# Side-chain swaps in a minibinder against dTDP-D-glucose 4,6-dehydratase

A histidine sits just ahead of a short β-strand in bacterial dTDP-D-glucose 4,6-dehydratase, beside a helix rich in isoleucine. This surface was the site for a 75-residue minibinder. All structures and binding effects described here were predicted by computer, and none was measured.

Target sequence: MNPVDDSREGIAGMLVKKAEEAFVFECAENSRPFYLPKDGSLKLQFFYIEDLCKIIERIIEKKIPQHIINVGNEECLSALDWVKLCYDVAKSPLKIKNVRDNIEQRKYFPFYDYEYKLDVTIQKELLPETTSMKEGLVKSYEWYKNNKDAVTRKNFIAYIDEEFAE

Starting binder: SDDFAERQLEELIKEALKSAEKKGYSEKKRKRLILLLYFVFQSFMNGGSFSLDMDKLDQLENDEEFQKLVAAFNS

The predicted pose of the binder on its target:
Amino acid sequence: MNPVDDSREGIAGMLVKKAEEAFVFECAENSRPFYLPKDGSLKLQFFYIEDLCKIIERIIEKKIPQHIINVGNEECLSALDWVKLCYDVAKSPLKIKNVRDNIEQRKYFPFYDYEYKLDVTIQKELLPETTSMKEGLVKSYEWYKNNKDAVTRKNFIAYIDEEFAE
Amino acid sequence: SDDFAERQLEELIKEALKSAEKKGYSEKKRKRLILLLYFVFQSFMNGGSFSLDMDKLDQLENDEEFQKLVAAFNS
Repeated sequence: MNPVDDSREGIAGMLVKKAEEAFVFECAENSRPFYLPKDGSLKLQFFYIEDLCKIIERIIEKKIPQHIINVGNEECLSALDWVKLCYDVAKSPLKIKNVRDNIEQRKYFPFYDYEYKLDVTIQKELLPETTSMKEGLVKSYEWYKNNKDAVTRKNFIAYIDEEFAE
Repeated sequence: SDDFAERQLEELIKEALKSAEKKGYSEKKRKRLILLLYFVFQSFMNGGSFSLDMDKLDQLENDEEFQKLVAAFNS
């Protein structure tokens, strides 16, 4: 593995600016309950952006014959486990509320209500070792803490405060 | 906003080009880096797993608008 340089740190920071992880960290830092669809069993597939940059470098350095290259961690994580890990990384006590079935999930939760898991065989050939989910989230949280004003805010919190009032 | 997303992509490409210069990438490799970052950024909007379509990437390498984008980052 090559040492991290300024360009790769910039790439990871820029891509983490997406609102989805920032939303969970914002909830954690403000001691907010996180609203999970149903029991939170929905499986999610993630991939850390620095590993994505390494995959891009490998694709550029080699001529590969494949038509489709899937990128994602081989191990998926439930929505509940993802939120637990985010709150743990932010050092905040976990607070969870489960949402009634009839509400459109994307109004309060940053992912859709369908599952998929991509076959990442080619990715594993290009990059056999990837960053663990926890290590990736620790790095993402550090970026979030230093870049809160740069994050595009979604309307999740406004919807939650208006519709799920305590 | 769309403006914020476009700015993020431009900053991503500029940072990647600085790294590519340090590593001695050829012009061909730099063009492909820009293409892949552009394509990845569009695919990575949900922050999860995604599929790279290599045939579509090959098509984009010959695209006039993509070549204008590459020229803008080399100026």

The binder initially laid its second helix against target Leu52, Ile56 and Ile60. The segment that followed formed backbone hydrogen bonds with target His67, Ile69 and Val71. Each trial altered the best design so far, and every swap was in the binder.

## Phenylalanine in place of Leu12 and Leu33, arginine in place of Met54

Leu12 had no steady contact, Leu33 touched target Ile60, and Met54 lay against target Ile59, His67 and Ile69. Once these swaps were made, the binder was predicted to grip more loosely than the starting design. No reliable pose emerged. Arginine may have suited the largely nonpolar surroundings poorly, but its effect was not isolated.

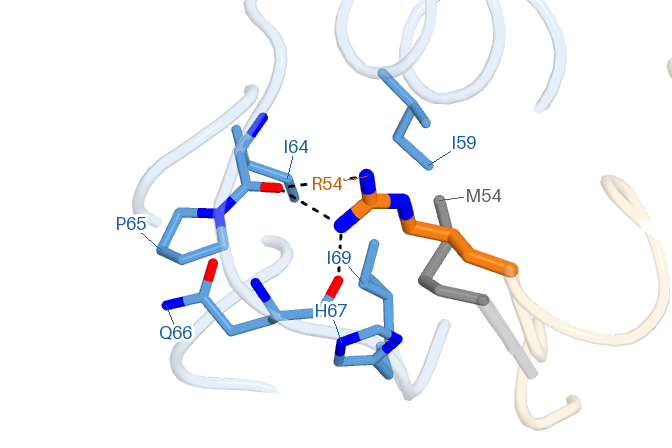
Arginine in place of Met54 near target Ile59, His67 and Ile69, with the old side chain gray, the new one orange and target residues blue. In every panel, a dashed line is a polar contact in that particular model; the text counts only contacts that most of the models share.

## Histidine in place of Leu12, asparagine in place of Ser19

Neither original residue, both in the first helix, touched the target consistently. Predicted binding held steady, and the swaps were not kept. In a shifted pose, His12 reached target Ile49 while Asn19 remained free, suggesting that both positions had room for polar groups.

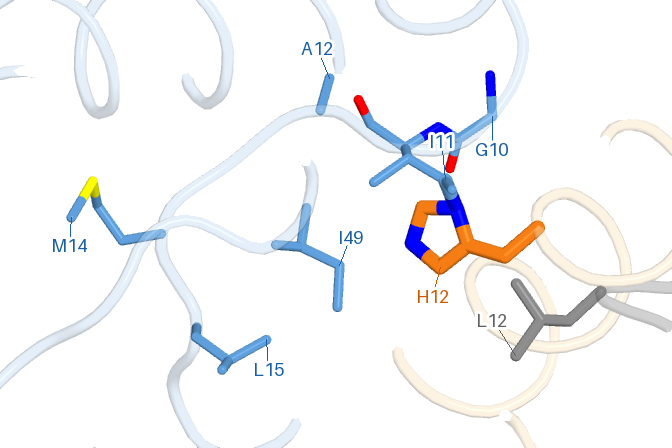
Histidine in place of Leu12, with target Ile11, Leu15 and Ile49.

## Proline in place of Glu15 and Ser49, lysine in place of Tyr25

Glu15 had no regular partner, and Tyr25 grazed target Glu57, Ile60 and Glu61. Ser49, in a loop, hydrogen-bonded to target Gln45 and Tyr116. Carrying these swaps, the binder was impaired in predicted binding and could not be placed with confidence. Proline lacks a backbone amide hydrogen, so Pro15 may have disrupted the first helix.

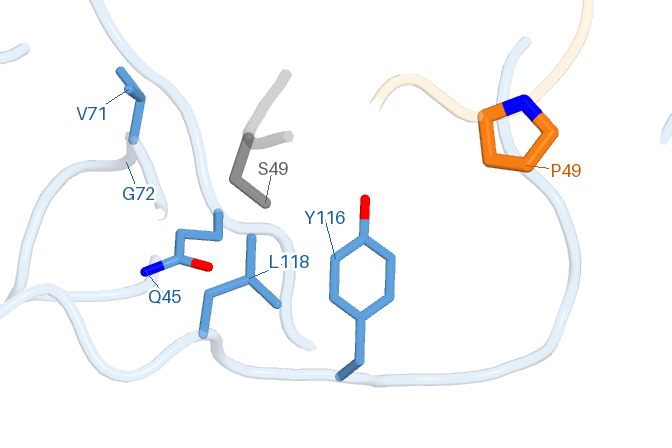
Proline in place of Ser49, with target Gln45, Tyr116 and Leu118.

## Phenylalanine in place of Leu12, isoleucine in place of Ala16

Both original side chains lacked lasting target contacts. With the pair replaced, the binder was expected to grip about as tightly as before. The pose moved, bringing Phe12 against target Ser7 and Ile11, and Ile16 against target Val4. Phe12 was tolerated here, which suggested that the first trial's loss involved its companions.

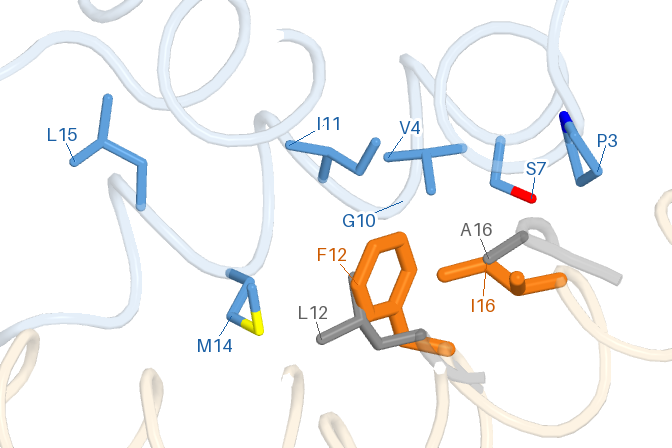
Phenylalanine in place of Leu12 and isoleucine in place of Ala16, with target Val4, Ser7 and Ile11.

## Arginine in place of Leu12, phenylalanine in place of Tyr25

Leu12 was unengaged, and Tyr25 only skirted target Ile60 and its neighbouring glutamates. Computed binding stayed level. Arg12 formed a salt bridge with target Glu50, and Phe25 settled against target Ile60 and Glu61. The added contacts brought no evident benefit, perhaps because exposed charges pair almost as well with water.

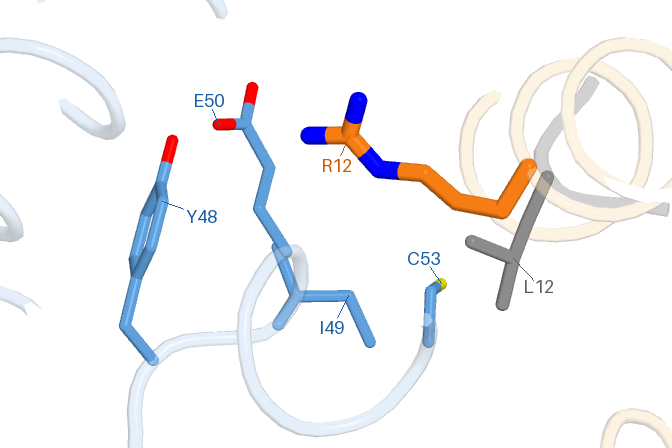
Arginine in place of Leu12, with target Ile49, Glu50 and Cys53.

## Methionine in place of Glu15, leucine in place of Phe50, aspartate in place of Leu52

Glu15 was free, whereas Phe50 and Leu52 made the backbone bonds to target Val71 and Ile69 and also rested against those side chains. The resulting binder was essentially unchanged in predicted binding. It repositioned, with Met15 on target Glu50, Leu50 on target Ile11 and Asp52 hydrogen-bonded to target His67. These contacts may have offset the lost strand pairing.

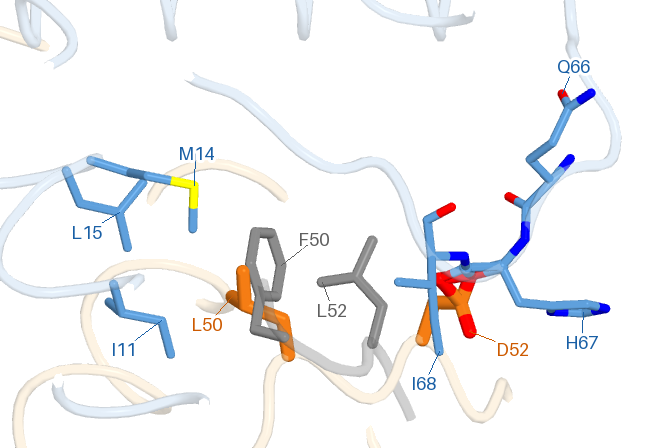
Leucine in place of Phe50 and aspartate in place of Leu52, with target Ile11 and His67.

## Glutamate in place of Arg32, methionine in place of Leu33

Both residues leaned from the second helix onto target Ile60. After the swaps, the modelled grip was about as tight as that of the best design so far. Both replacements still touched target Ile60. The tolerated charge reversal suggested that this contact relied on the side chain's carbon stem more than its tip.

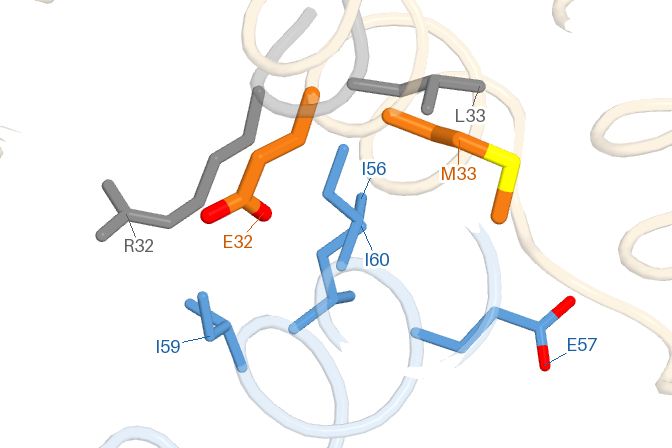
Glutamate in place of Arg32 and methionine in place of Leu33, with target Ile56 and Ile60.

## Isoleucine in place of Glu11, valine in place of Phe44, aspartate in place of Leu52

Glu11 had no steady partner, Phe44 covered target Ile49 and Leu52, and binder Leu52 paired with target Ile69. Predicted binding deteriorated sharply, leaving no dependable pose. Asp52 had been tolerated in another combination, so suspicion fell on valine, which is short and favors helices poorly, although the swaps could have acted together.

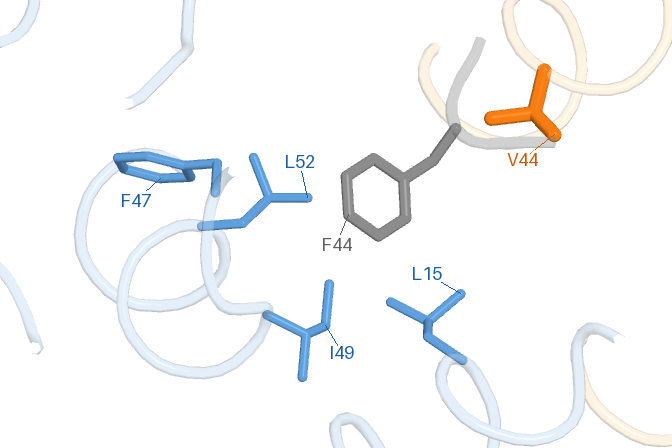
Valine in place of Phe44, with target Phe47, Ile49 and Leu52.

## Methionine in place of Gln8, glutamine in place of Tyr25 and Arg32

Gln8 brushed target Lys18, while Tyr25 lay at the edge of target Ile60 and Arg32 rested on it. With these swaps the binder was impaired in computed binding, and its placement was uncertain. The modest original contacts did not explain the loss.

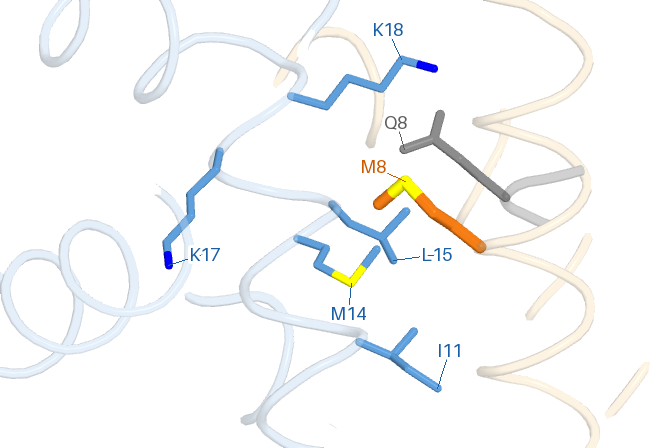
Methionine in place of Gln8, with target Met14, Leu15 and Lys18.

## Glutamate in place of Gln8, tyrosine in place of Ser19, isoleucine in place of Phe50

Gln8 had only a faint contact with target Lys18, and Ser19 had no steady one. Phe50 lay against target Leu52 and Val71. Once all three were replaced, a looser grip was predicted, without a trustworthy pose. Branched isoleucine may have fitted the aromatic ring's place badly, although leucine had been tolerated there.

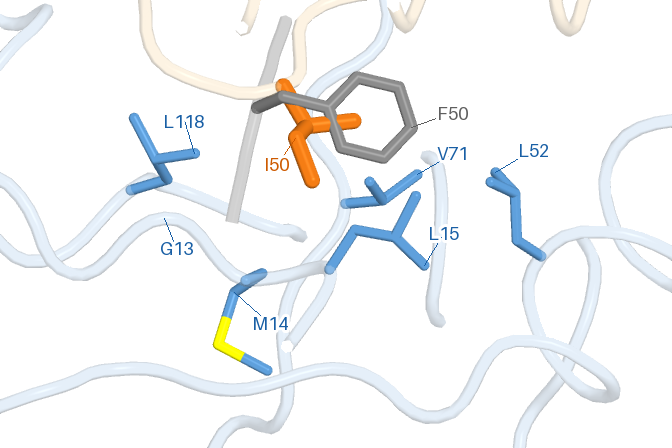
Isoleucine in place of Phe50, with target Leu52, Val71 and Leu118.

## Lysine in place of Phe4, methionine in place of Glu11

Phe4, near the binder's amino terminus, touched target Ala150, and Glu11 had no regular contact. Modelled binding held steady, so the starting design remained the best so far. In the altered pose, Lys4 hydrogen-bonded to the backbone of target Asp149 and Met11 stayed free. The ring at position 4 appeared dispensable.

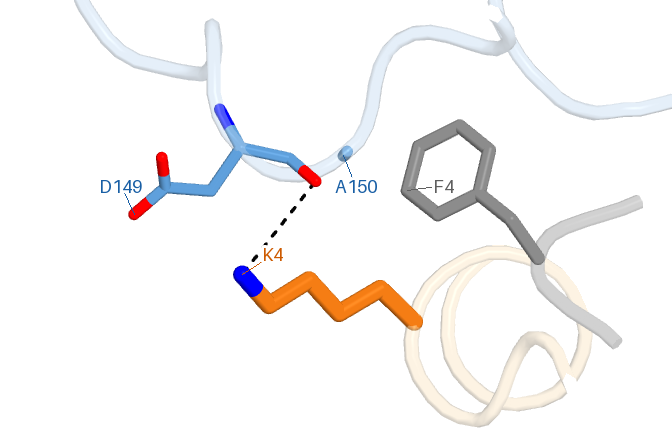
Lysine in place of Phe4, with target Asp149 and Ala150.

## Methionine in place of Leu17, proline in place of Leu36

Leu17 made no lasting target contact, while Leu36 spanned target Ile56 and Ile60 from the middle of the second helix. Carrying both swaps, the binder was severely impaired in predicted binding. No convincing pose was found, probably because proline distorted the helix that covered the target's isoleucines.

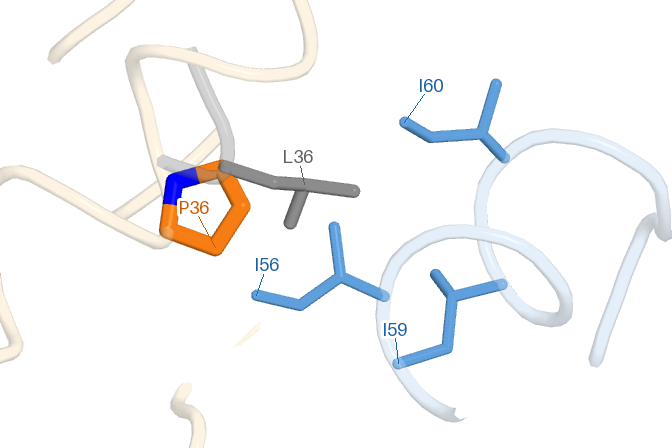
Proline in place of Leu36, with target Ile56, Ile59 and Ile60.

## Phenylalanine in place of Leu36, alanine in place of Met54

Leu36 lay on target Ile56 and Ile60, and Met54 on target Ile59, His67 and Ile69. With both exchanged, the binder was expected to hold on about as tightly as before. Ala54 kept only the backbone bond to target His67, while Phe36 touched target Ile56 and Ile59. The larger ring may have covered some of what methionine vacated.

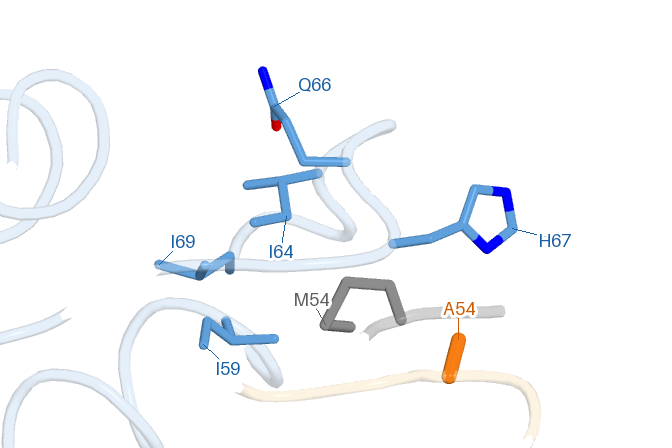
Alanine in place of Met54, with target Ile59, His67 and Ile69.

## Proline in place of Ser49, valine in place of Ser51

Ser49 hydrogen-bonded to target Gln45 and Tyr116, and Ser51, in the binder's strand, to target Asn70. Predicted binding improved, and this variant became the best design so far.

The pose shifted and those hydrogen bonds disappeared. Pro49 rested on target Tyr116 and Leu118, while Val51 only grazed the target strand. Binder Phe50 gained target Phe47, and binder Leu52 gained target Val71. Proline may have stiffened the loop while valine favored the strand, but neither was tested alone. The result also made Pro49 a less likely cause of the third trial's loss.

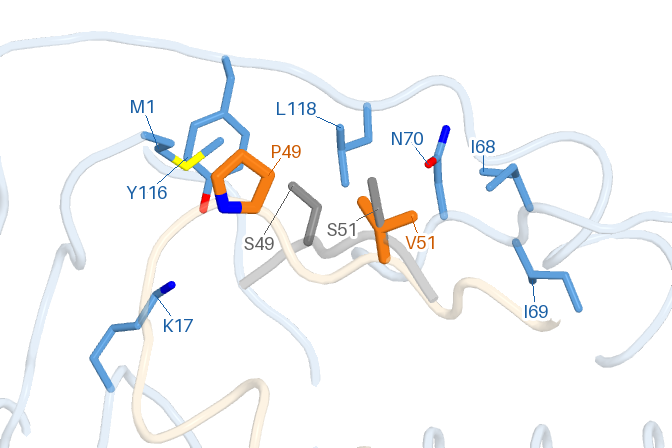
Proline in place of Ser49 and valine in place of Ser51, with target Asn70, Tyr116 and Leu118.

## Glutamate in place of Arg32, tyrosine in place of Leu36, methionine in place of Phe44

Arg32 now only skimmed target Ile60, Leu36 still covered target Ile56 and Ile60, and Phe44 touched target Lys18, Phe47 and Ile49. The variant was about unchanged in computed binding and was set aside. Glu32 met target Ile60, Tyr36 added target Ile59, and Met44 spread over target Leu15, Val16, Lys18 and Ile49. Long, nonpolar methionine seemed an adequate substitute for the ring.

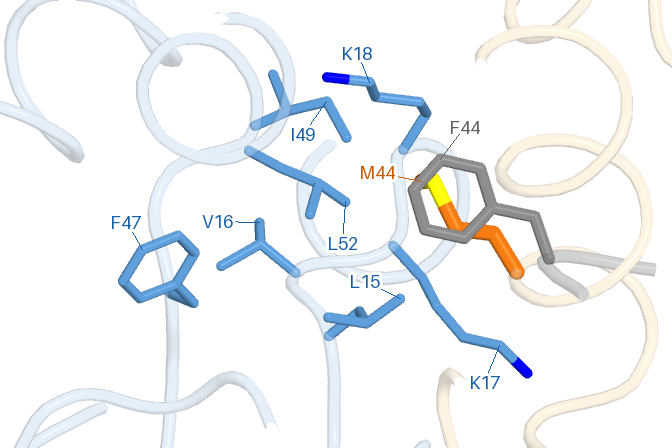
Methionine in place of Phe44, with target Leu15, Lys18 and Ile49.

## Asparagine in place of Gln8, isoleucine in place of Val40

Gln8 by now rested on target Met14, and Val40 on target Leu52. Once both were swapped, the predicted grip was looser than that of the best design so far. Ile40 added target Ile56, but Asn8 had no steady contact, and binder Phe44 and Leu52 lost target Phe47 and Val71, respectively. Shorter reach at position 8 or extra bulk at 40 could have unsettled the fit.

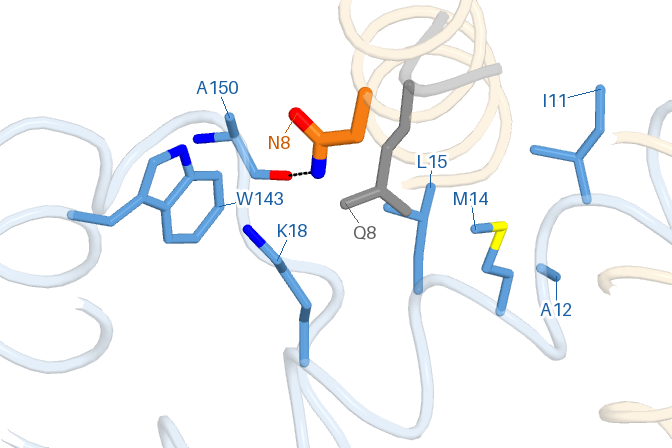
Asparagine in place of Gln8, with target Met14 and Lys18.

## Glutamate in place of Phe4, glutamine in place of Lys29, alanine in place of Phe73

Phe4 lightly brushed target Ala150 and Thr152, Lys29 leaned on target Ile60, and Phe73, in the last helix, had no steady target contact. Predicted binding improved greatly, and all three swaps were carried forward.

Gln29 kept the contact with target Ile60, while Glu4 and Ala73 were free, so local contacts did not explain the gain. Elsewhere, Gln8 hydrogen-bonded to target Lys18, Glu15 met target Gly10, and Ser19 met target Ser7. The swaps may jointly have let the first helix settle against the target.

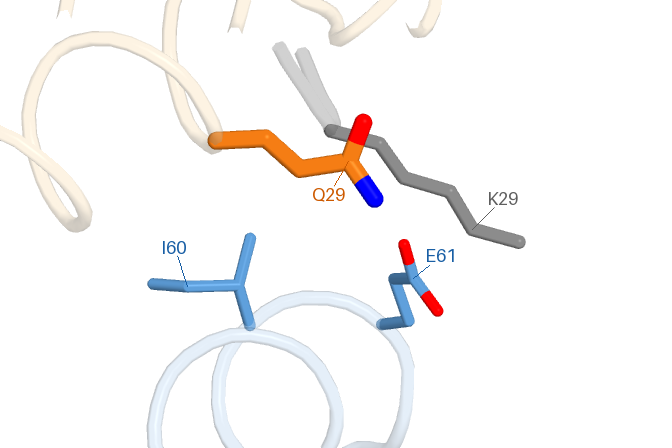
Glutamine in place of Lys29, with target Ile60 and Glu61.

## Arginine in place of Ser19, histidine in place of Phe44, leucine in place of Met54

Ser19 touched target Ser7, Phe44 sat among target Leu15, Lys18, Phe47, Ile49 and Leu52, and Met54 lay on target Ile59, His67 and Ile69. Carrying these swaps, the binder was impaired in modelled binding, and they were discarded.

Leu54 preserved methionine's contacts, but His44 only grazed target Leu15 and Lys18. Arg19 formed a salt bridge with target Glu57 yet approached the like charge of target Arg8, and binder Gln8 and Glu15 lost contacts. Poorer nonpolar packing and a disturbed first helix were both plausible causes.

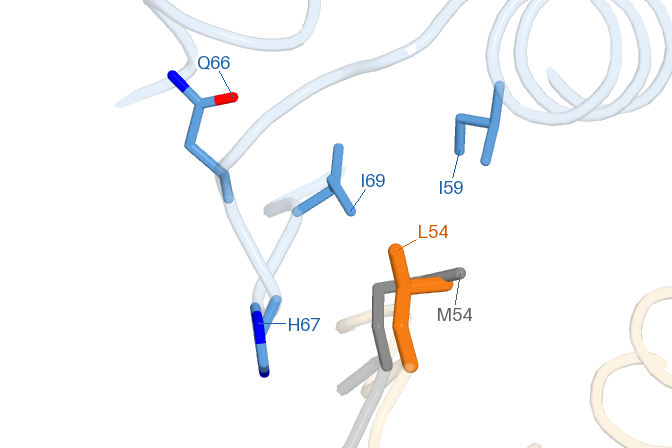
Leucine in place of Met54, with target Ile59, His67 and Ile69.

## The resulting design

The best design overall carried Glu4, Gln29, Pro49, Val51 and Ala73. It was predicted to bind far better than the start, with a confidently modelled interface.

Final binder: SDDEAERQLEELIKEALKSAEKKGYSEKQRKRLILLLYFVFQSFMNGGPFVLDMDKLDQLENDEEFQKLVAAANS

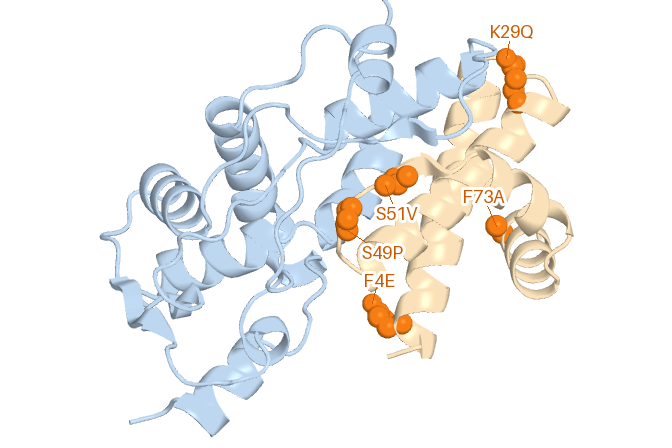
The final complex, with the target pale blue, the binder pale orange and the changed side chains as orange spheres.

## What the predictions favored

The predictions favored an unbroken second helix with a nonpolar face. Binder position 36 accepted leucine or an aromatic ring over target Ile56, Ile59 and Ile60. Position 44 suited phenylalanine or methionine near target Leu15 and Ile49, whereas variants with valine or histidine there fared worse.

Binder Phe50, Leu52 and Met54 supplied backbone bonds to target Val71, Ile69 and His67, with nonpolar packing alongside, and binder Asp55 also hydrogen-bonded to that histidine. Pro49 with Val51 was favored over the two serines. In the first helix, Gln8 reached target Lys18, and every variant replacing it was predicted to bind less well, although always with other swaps present. Positions 4, 12 and 32 tolerated varied chemistry.

The predictions argued, from combined swaps, against proline within the binder's helices, arginine at position 54, and small or polar side chains at 44. Extra contacts at the margins often left predicted binding unchanged.